Substitutions in a minibinder against a surface-adhesin protein E-like protein

The target is the surface-adhesin protein E-like domain-containing protein from Nitrospirota.

Target sequence: MPVVLRPSRLVPSPSSVTDNRGSFFTLSLACVYGYWSLITLLFLSTVPAYAEWVAVEKDYLSPGRQTVYVEPDTIRREGNLVTLWQLIDFKWMQGNQGMGRLGFGPERFFSTKTHKQFDCEEKRLRLLAFTEYSQHMGTGISANGYVDKDHWLPVEPESISQALWEIACGKE

Starting binder sequence: MNFEVDEVKDFEAYAEKEGDKYVVKIEVIKKDGSEEELRVRTFKTLEEVKEMFKFLSRENVLNIIKRLIKLYQ

This is the structural model for those sequences.
């Protein structure tokens, strides 16, 4: 006697039951579970965004609060000038609290992407682009922030920019 | 940026015209008495500046400072 003796209580998902017997239901159920398992594996194996970002592991980068990534495939070199993409993924939600009206992205965000240009000779940087993302790892609703491309700043010791400058400029 | 937000004693937002555009700036006074000028963004018209300043509460300016510190880390 099936414990699912009440057909309405044993309402299989509508997509899995149009027909009759237990063997067919068993096969349909197994196919559905197998299909979802395969879909899950495919989704896990087809999230290449994590394969494109390489974590920058320095103790001074506050690893308990954030993870800093670089995208090596996008590093471009023109003489002493090098551009790269930085991603910061925050452990905790970051607040913009009305800053969207000021051009600073979504009200709340979990990650940022920043396009930085380094001067390897003078050890300075400027920002070329800045984007905040409502979800982790540069996903979700996004908005571009304003950057002052004419503003060069020195690379400070023990900063995210120091770690990235070392990567960009081949220094260590 | 070579300071953290907890080193900030006081600040003031203002705008200046530079050539054909207006630059929104923040003067930051640090707890050690030193001062630093931050450049926030530019606008083509004074009307755009005035619109931004309607939303520049002290809390919003502090949040901009926090964000700029993080941007240039």
């Amino acid at each position: 006697m099936p414990v699912v003796l009440r057909p309405s209580r044993l309402v299989p998902s509508p997509s899995s039951v149009t027909d009759n017997r237990g063997s067919f239901f068993t096969l349909s159920l197994a196919c559905v579970y197998g299909y979802w398992s395969l879909i899950t594996l495919l989704f896990l194996s087809t999230v290449p965004a994590y394969a494109e970002w390489v974590a920058v592991e320095k103790d001074y980068l506050s690893p308990g609060r954030q993870t800093v990534y670089v995208e090596p495939d996008t590093i471009r070199r023109e003489g002493n000038l090098v551009t790269l993409w930085q991603l910061i993924d925050f452990k905790w939600m970051q607040g913009n609290q009305g800053m969207g009206r000021l051009g600073f992205g979504p009200e709340r965000f979990f990650s940022t992407k920043t396009h930085k240009q380094f001067d390897c000779e003078e050890k300075r940087l400027r920002l070329l682009a800045f984007t905040e993302y409502s979800q982790h790892m540069g996903t979700g609703i996004s908005a571009n922030g304003y950057v002052d491309k004419d503003h060069w700043l020195p690379v400070e010791p023990e900063s995210i920019s120091q770690a990235l400058w070392e990567i960009a400029c081949g220094k260590e | 940026m070579n300071f953290e937000v907890d080193e900030v004693k006081d600040f003031e937002a203002y705008a200046e015209k530079e050539g054909d555009k207006y630059v929104v700036k923040i003067e930051v006074i640090k707890k050690d008495g030193s001062e630093e000028e931050l450049r926030v963004r530019t606008f083509k018209t004074l009307e755009e500046v005035k619109e931004m300043f309607k939303f520049l509460s002290r809390e919003n300016v502090l949040n901009i400072i926090k964000r700029l510190i993080k941007l240039y880390q």

All structures here are computed, and every statement about binding is a prediction drawn from a modeled interface, not a measurement.

1. Once p.Asn60Ile + p.Lys70Leu is introduced, the design is predicted to bind more tightly. Both positions lie in the binder's second helix. Lys70 hydrogen-bonds to target Gln94 but sits near the like charge of target Arg65, whereas Leu70 rests against target Phe90 and Phe109. Ile60 only grazes target Leu102, which Asn60 contacts more fully. Trading repulsion for a hydrophobic contact plausibly explains the gain, although the two substitutions are not separated. This variant becomes the parent, the design on which further substitutions are made.

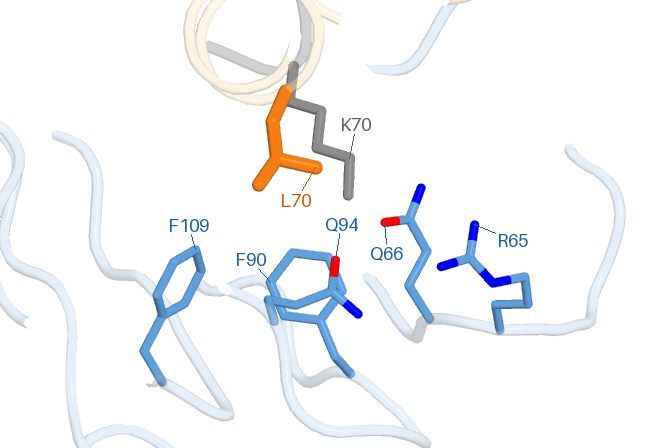
Binder p.Lys70Leu, with the old side chain gray, the new one orange, and target Arg65, Gln66, Phe90, Gln94 and Phe109 blue. Dashes in these pictures mark polar contacts in a single prediction; the text counts only contacts that most of the models share.

2. As for p.Thr42Glu, the binder ends up binding far worse in the model. Thr42, on the third strand, hydrogen-bonds to target Tyr146. Glutamate gives up that bonding and brings a negative charge close to target Asp148. The likely repulsion seems to outweigh contacts gained elsewhere, such as binder Leu71 against target Leu127. The parent is kept.

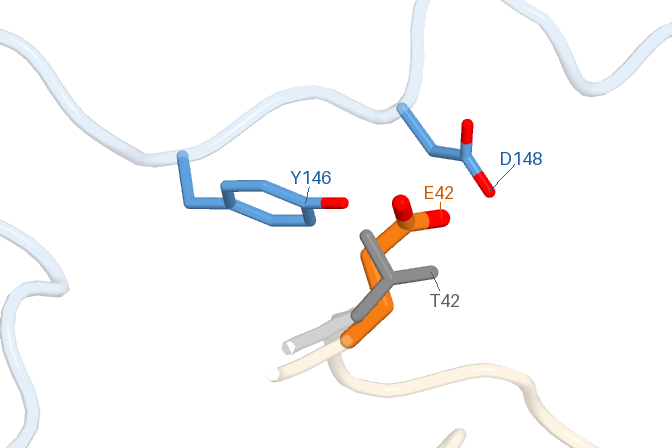
Binder p.Thr42Glu beside target Tyr146 and Asp148.

3. With p.Thr42Ser + p.Arg67Lys, predicted binding improves over the parent. Ser42 loses threonine's bonding to target Tyr146 and lightly brushes target Asp148. In the second helix, Lys67 preserves arginine's salt bridge to target Glu132 and its contact with target Phe104. It leaves target Met99 and Phe109, but meets target Phe130 and hydrogen-bonds to target Asn96. A slender hydrocarbon chain with a charged tip may suit this mixed aromatic and acidic site, though either substitution could be responsible. Both are carried forward.

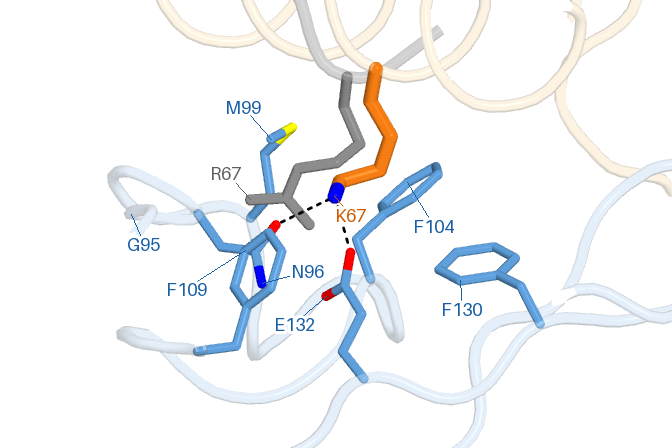
Binder p.Arg67Lys among target Asn96, Met99, Phe104, Phe109, Phe130 and Glu132.

4. All told, the p.Leu71Trp variant is expected to bind the target more weakly. Leu71, in the second helix, lies against target Leu127 and Phe130, and its backbone hydrogen-bonds to target Lys116. Tryptophan retains all of this and also reaches target Phe104, so the contacts do not explain the loss. The large ring may simply fit less comfortably, and leucine stays.

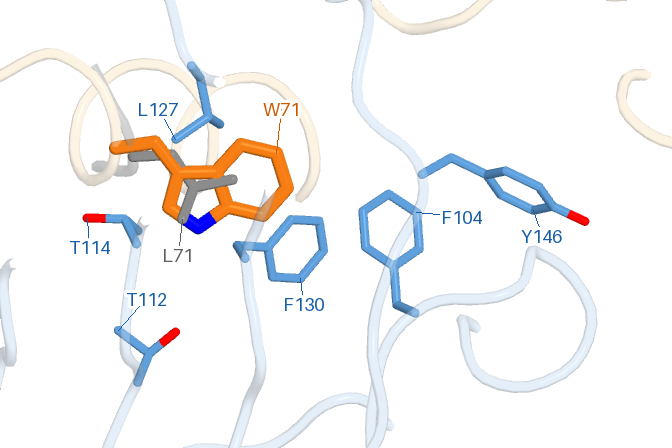
Binder p.Leu71Trp with target Phe104, Thr112, Thr114, Leu127, Phe130 and Tyr146.

5. The model suggests that p.Ile60Asn + p.Lys67Asn leaves affinity far lower than before. Binder position 60 returns to its original residue and regains fuller contact with target Leu102. Asn67 still hydrogen-bonds to target Asn96 and touches target Phe104, but this short, neutral side chain loses target Phe130 and the salt bridge to target Glu132. The missing charge pair is a likely cause, although the reversion may contribute. Neither substitution is kept.

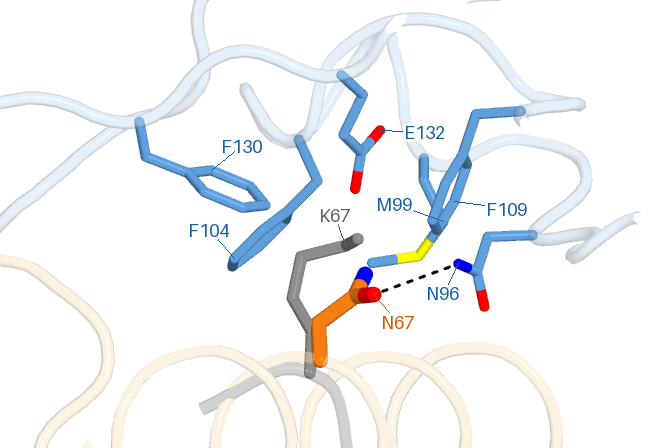
Binder p.Lys67Asn with target Asn96, Phe104, Phe130 and Glu132.

6. The p.Lys21Ser + p.Ser42Asp variant underperforms the parent in computed binding. Lys21, on the second strand, forms a salt bridge with target Asp150, while serine finds no lasting partner. Asp42 gains a hydrogen bond to target Tyr146 but places its charge near target Asp148. Both changes make the binder more negative opposite an acidic loop, so both may hurt. The parent stands.

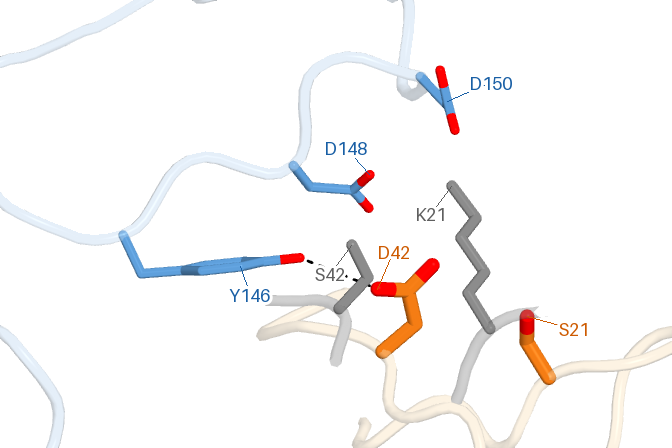
Binder p.Lys21Ser + p.Ser42Asp near target Tyr146, Asp148 and Asp150.

7. Once p.Asn2Tyr is introduced, the design becomes a weaker binder in the prediction. Either residue at this loop position touches target Glu156. Elsewhere, binder Val40 gains contact with target Phe104, and binder Tyr72 loses contact with target His151. These shifts offer no clear explanation for the decline. Asn2 is retained.

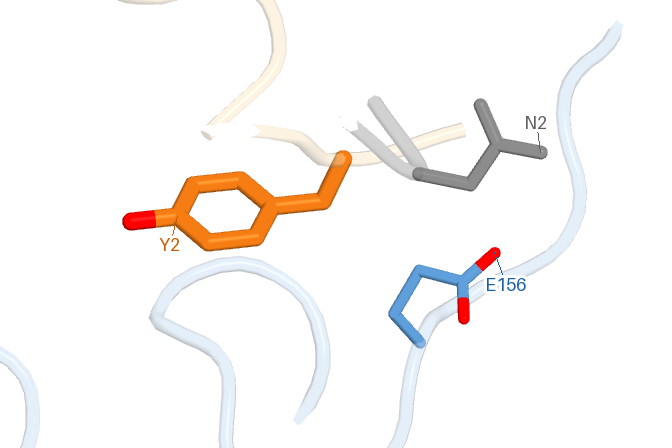
Binder p.Asn2Tyr next to target Glu156.

8. As for p.Arg41His, the binder ends up with better predicted binding. Arg41, on the third strand, lies against target Tyr146 and hydrogen-bonds to the target backbone at Leu102 and Tyr146. Histidine keeps the tyrosine contact and bonds instead to the backbone of target Val147, while binder Phe43 also settles against target Tyr146. The compact ring may let the strand sit more snugly along this target loop. This variant is the new parent.

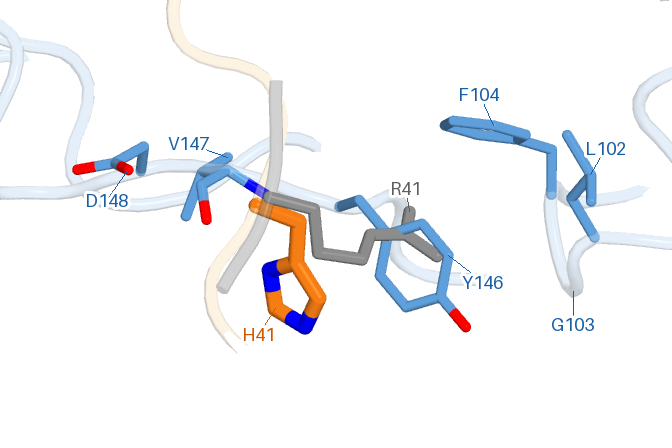
Binder p.Arg41His with target Leu102, Phe104, Tyr146, Val147 and Asp148.

9. With p.Phe55Val + p.Lys67Asn, predicted binding deteriorates sharply. In the parent, Phe55 of the first helix leans on target Arg101 and Leu102, and Lys67 pairs with target Glu132 amid hydrophobic neighbors. The variant cannot be placed reliably on the target, so its contacts are unknown. The result echoes the earlier variant containing Asn67, which suggests that the lysine matters, but the loss of the phenyl ring could also count. The parent is unchanged.

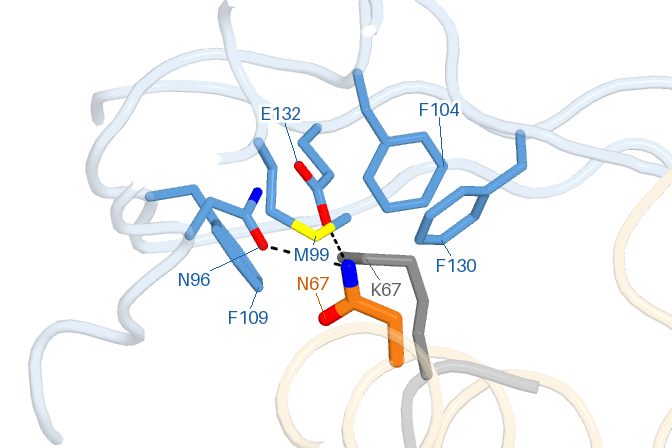
Binder p.Lys67Asn shown with target Asn96, Met99, Phe104, Phe109, Phe130 and Glu132.

10. All told, the p.Arg39Tyr + p.Leu70Ile variant is predicted to bind about as well as the parent. On the third strand, Tyr39 keeps arginine's contacts with target Asp148 and His151 but cannot form its salt bridge to the aspartate. Ile70, like leucine, touches target Phe90. New hydrogen bonds, from binder Glu18 to target His151 and from binder Ser42 to target Asp150, may compensate for the lost bridge. Neither substitution is adopted.

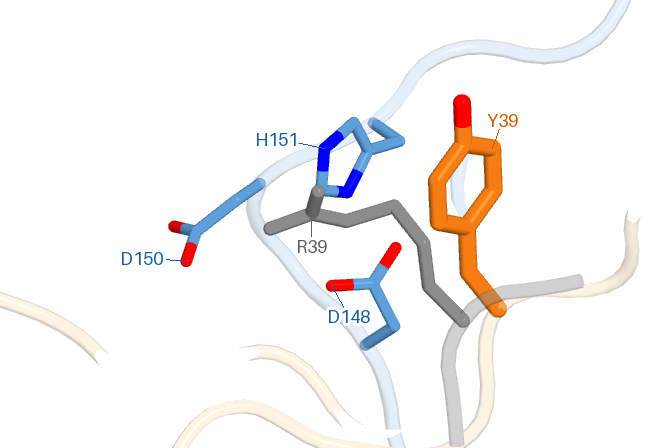
Binder p.Arg39Tyr beside target Asp148, Asp150 and His151.

11. The model suggests that p.His41Gly + p.Tyr72Ile leaves affinity much lower than before. Gly41 only skims target Tyr146 and lacks histidine's hydrogen bond to the backbone of target Val147. At the end of the second helix, Ile72 keeps tyrosine's contacts with target Leu127 and Leu153 and adds a backbone hydrogen bond to target Ser161, but loses target Arg126. Removing both rings probably leaves the interface less well filled, and glycine may also loosen the strand. Their shares cannot be separated, and both are discarded.

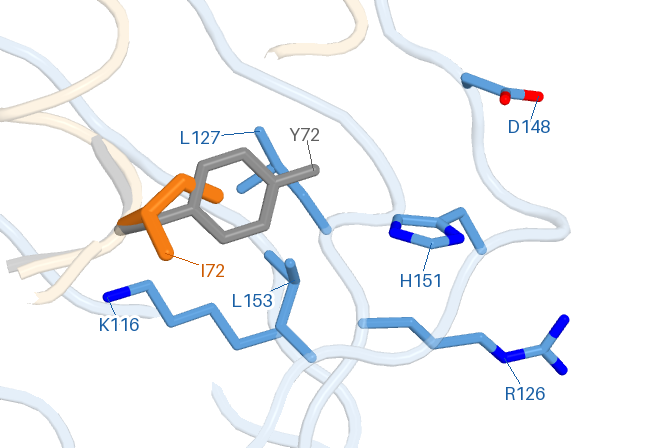
Binder p.Tyr72Ile among target Lys116, Arg126, Leu127, His151 and Leu153.

12. The p.Asn63Glu variant's modeled binding parallels that of the parent. Both side chains, projecting from the second helix, lie against target Gln97 and Met99. Glutamate lacks asparagine's amide donor and loses the hydrogen bond to the backbone of target Gln97, which therefore appears dispensable. The parent keeps Asn63.

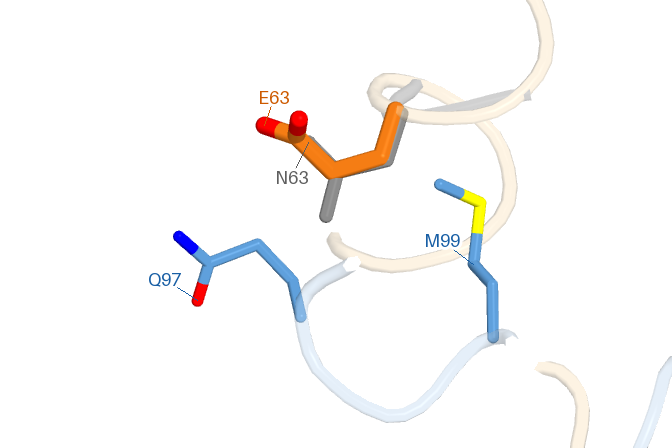
Binder p.Asn63Glu with target Gln97 and Met99.

13. Once p.Met52Phe is introduced, predicted binding is neither appreciably tighter nor weaker. Met52, in the first helix, touches target Tyr146, and phenylalanine reaches both that residue and target Leu102. The extra hydrophobic contact brings no evident benefit, so methionine stays.

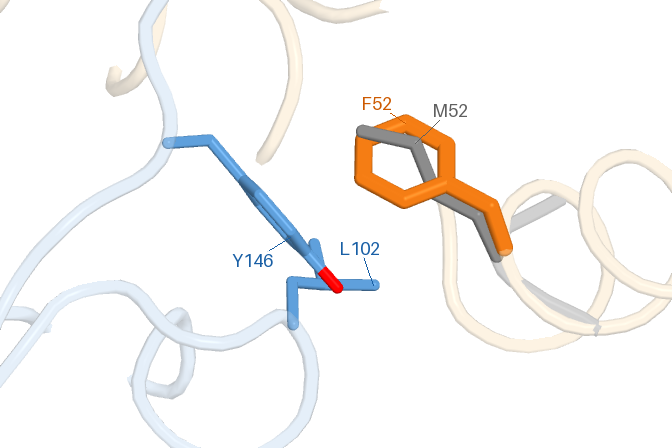
Binder p.Met52Phe near target Leu102 and Tyr146.

14. As for p.Met52Val, the binder is expected to end up binding worse. Valine touches target Leu102 but no longer reaches target Tyr146, and binder Phe55 loses its own contact with target Leu102. Since methionine and phenylalanine both reach the tyrosine and fare alike, sufficient side-chain length seems to matter here. Valine's branching also tends to suit helices poorly. Met52 is again retained.

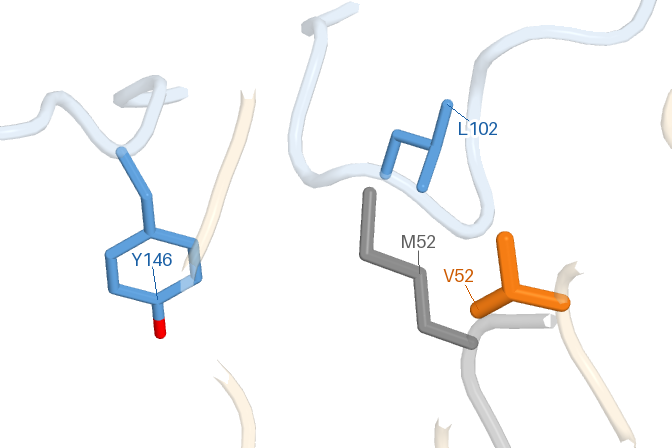
Binder p.Met52Val near target Leu102 and Tyr146.

15. With p.Phe55Tyr, computed binding holds roughly steady against the parent. Either ring rests on target Arg101 and Leu102, and the added hydroxyl finds no hydrogen-bond partner on the target. The shared aromatic ring probably does the work. Phe55 remains.

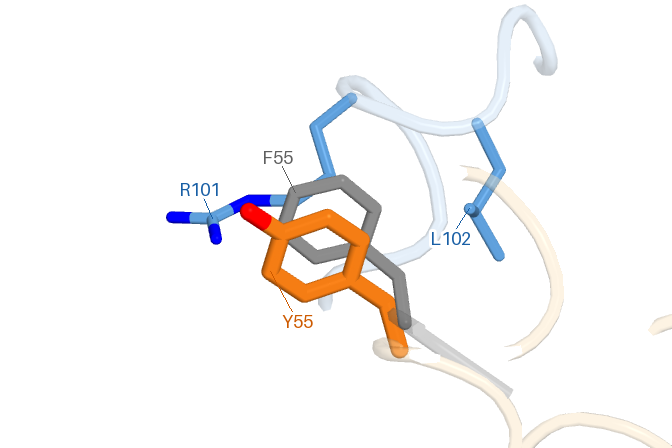
Binder p.Phe55Tyr with target Arg101 and Leu102.

16. The p.Val40Pro variant underperforms the parent in predicted binding. Val40 joins the third strand to target Asp148 through a backbone-to-backbone hydrogen bond. Proline, which has no amide hydrogen and restricts backbone shape, loses that bond and makes only glancing contact. Its binder neighbors suffer too: His41 and Ser42 lose their hydrogen bonds to the target, and Phe43 leaves target Tyr146. This pattern suggests a disturbance along the strand, and valine is kept.

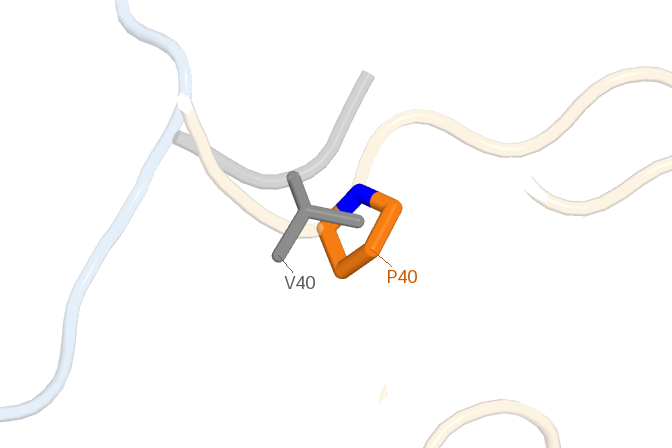
Binder p.Val40Pro, with no target residue close enough to be drawn.

The best design overall is variant 8, which carries p.Arg41His + p.Thr42Ser + p.Asn60Ile + p.Arg67Lys + p.Lys70Leu. It is predicted to bind far better than the starting design, and its interface is modeled with confidence.

Final binder sequence: MNFEVDEVKDFEAYAEKEGDKYVVKIEVIKKDGSEEELRVHSFKTLEEVKEMFKFLSREIVLNIIKKLILLYQ

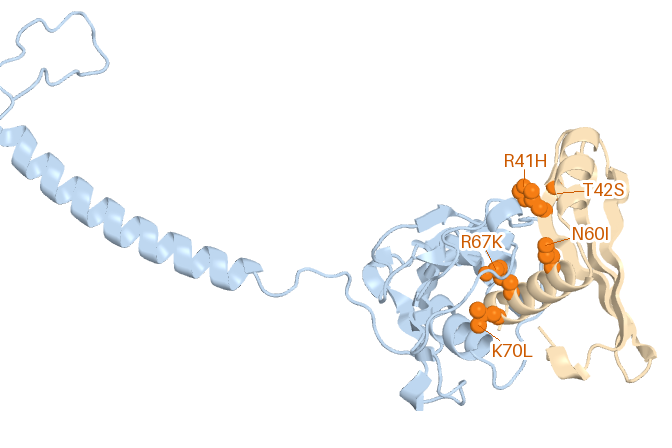
The whole final complex, with the target pale blue, the binder pale orange, and side chains that differ from the start as orange spheres.

The predictions favor a binder that holds this target mainly through its third strand and second helix. Along the strand, they favor a backbone at position 40 that can hydrogen-bond to target Asp148, histidine at 41 against target Tyr146 and Val147, and a small, neutral, polar residue at 42. Binder Lys21 and Arg39 complement the same acidic loop, although the salt bridge from position 39 appears replaceable.

In the second helix, the favored arrangement has lysine at 67 reaching target Glu132, an aliphatic residue at 70 against target Phe90, and leucine at 71 and tyrosine at 72 around target Leu127. The preferences at binder positions 21, 39, 67, 70 and 72 are less certain because they come from paired substitutions. In the first helix, methionine or phenylalanine serves at 52, and phenylalanine or tyrosine at 55.

The predictions argue against acidic residues at binder position 42, proline at 40, valine at 52, tryptophan at 71 and tyrosine at 2, and probably against glycine at 41 and asparagine at 67. Across these variants, they favor matched charges and preserved backbone hydrogen bonds over added bulk.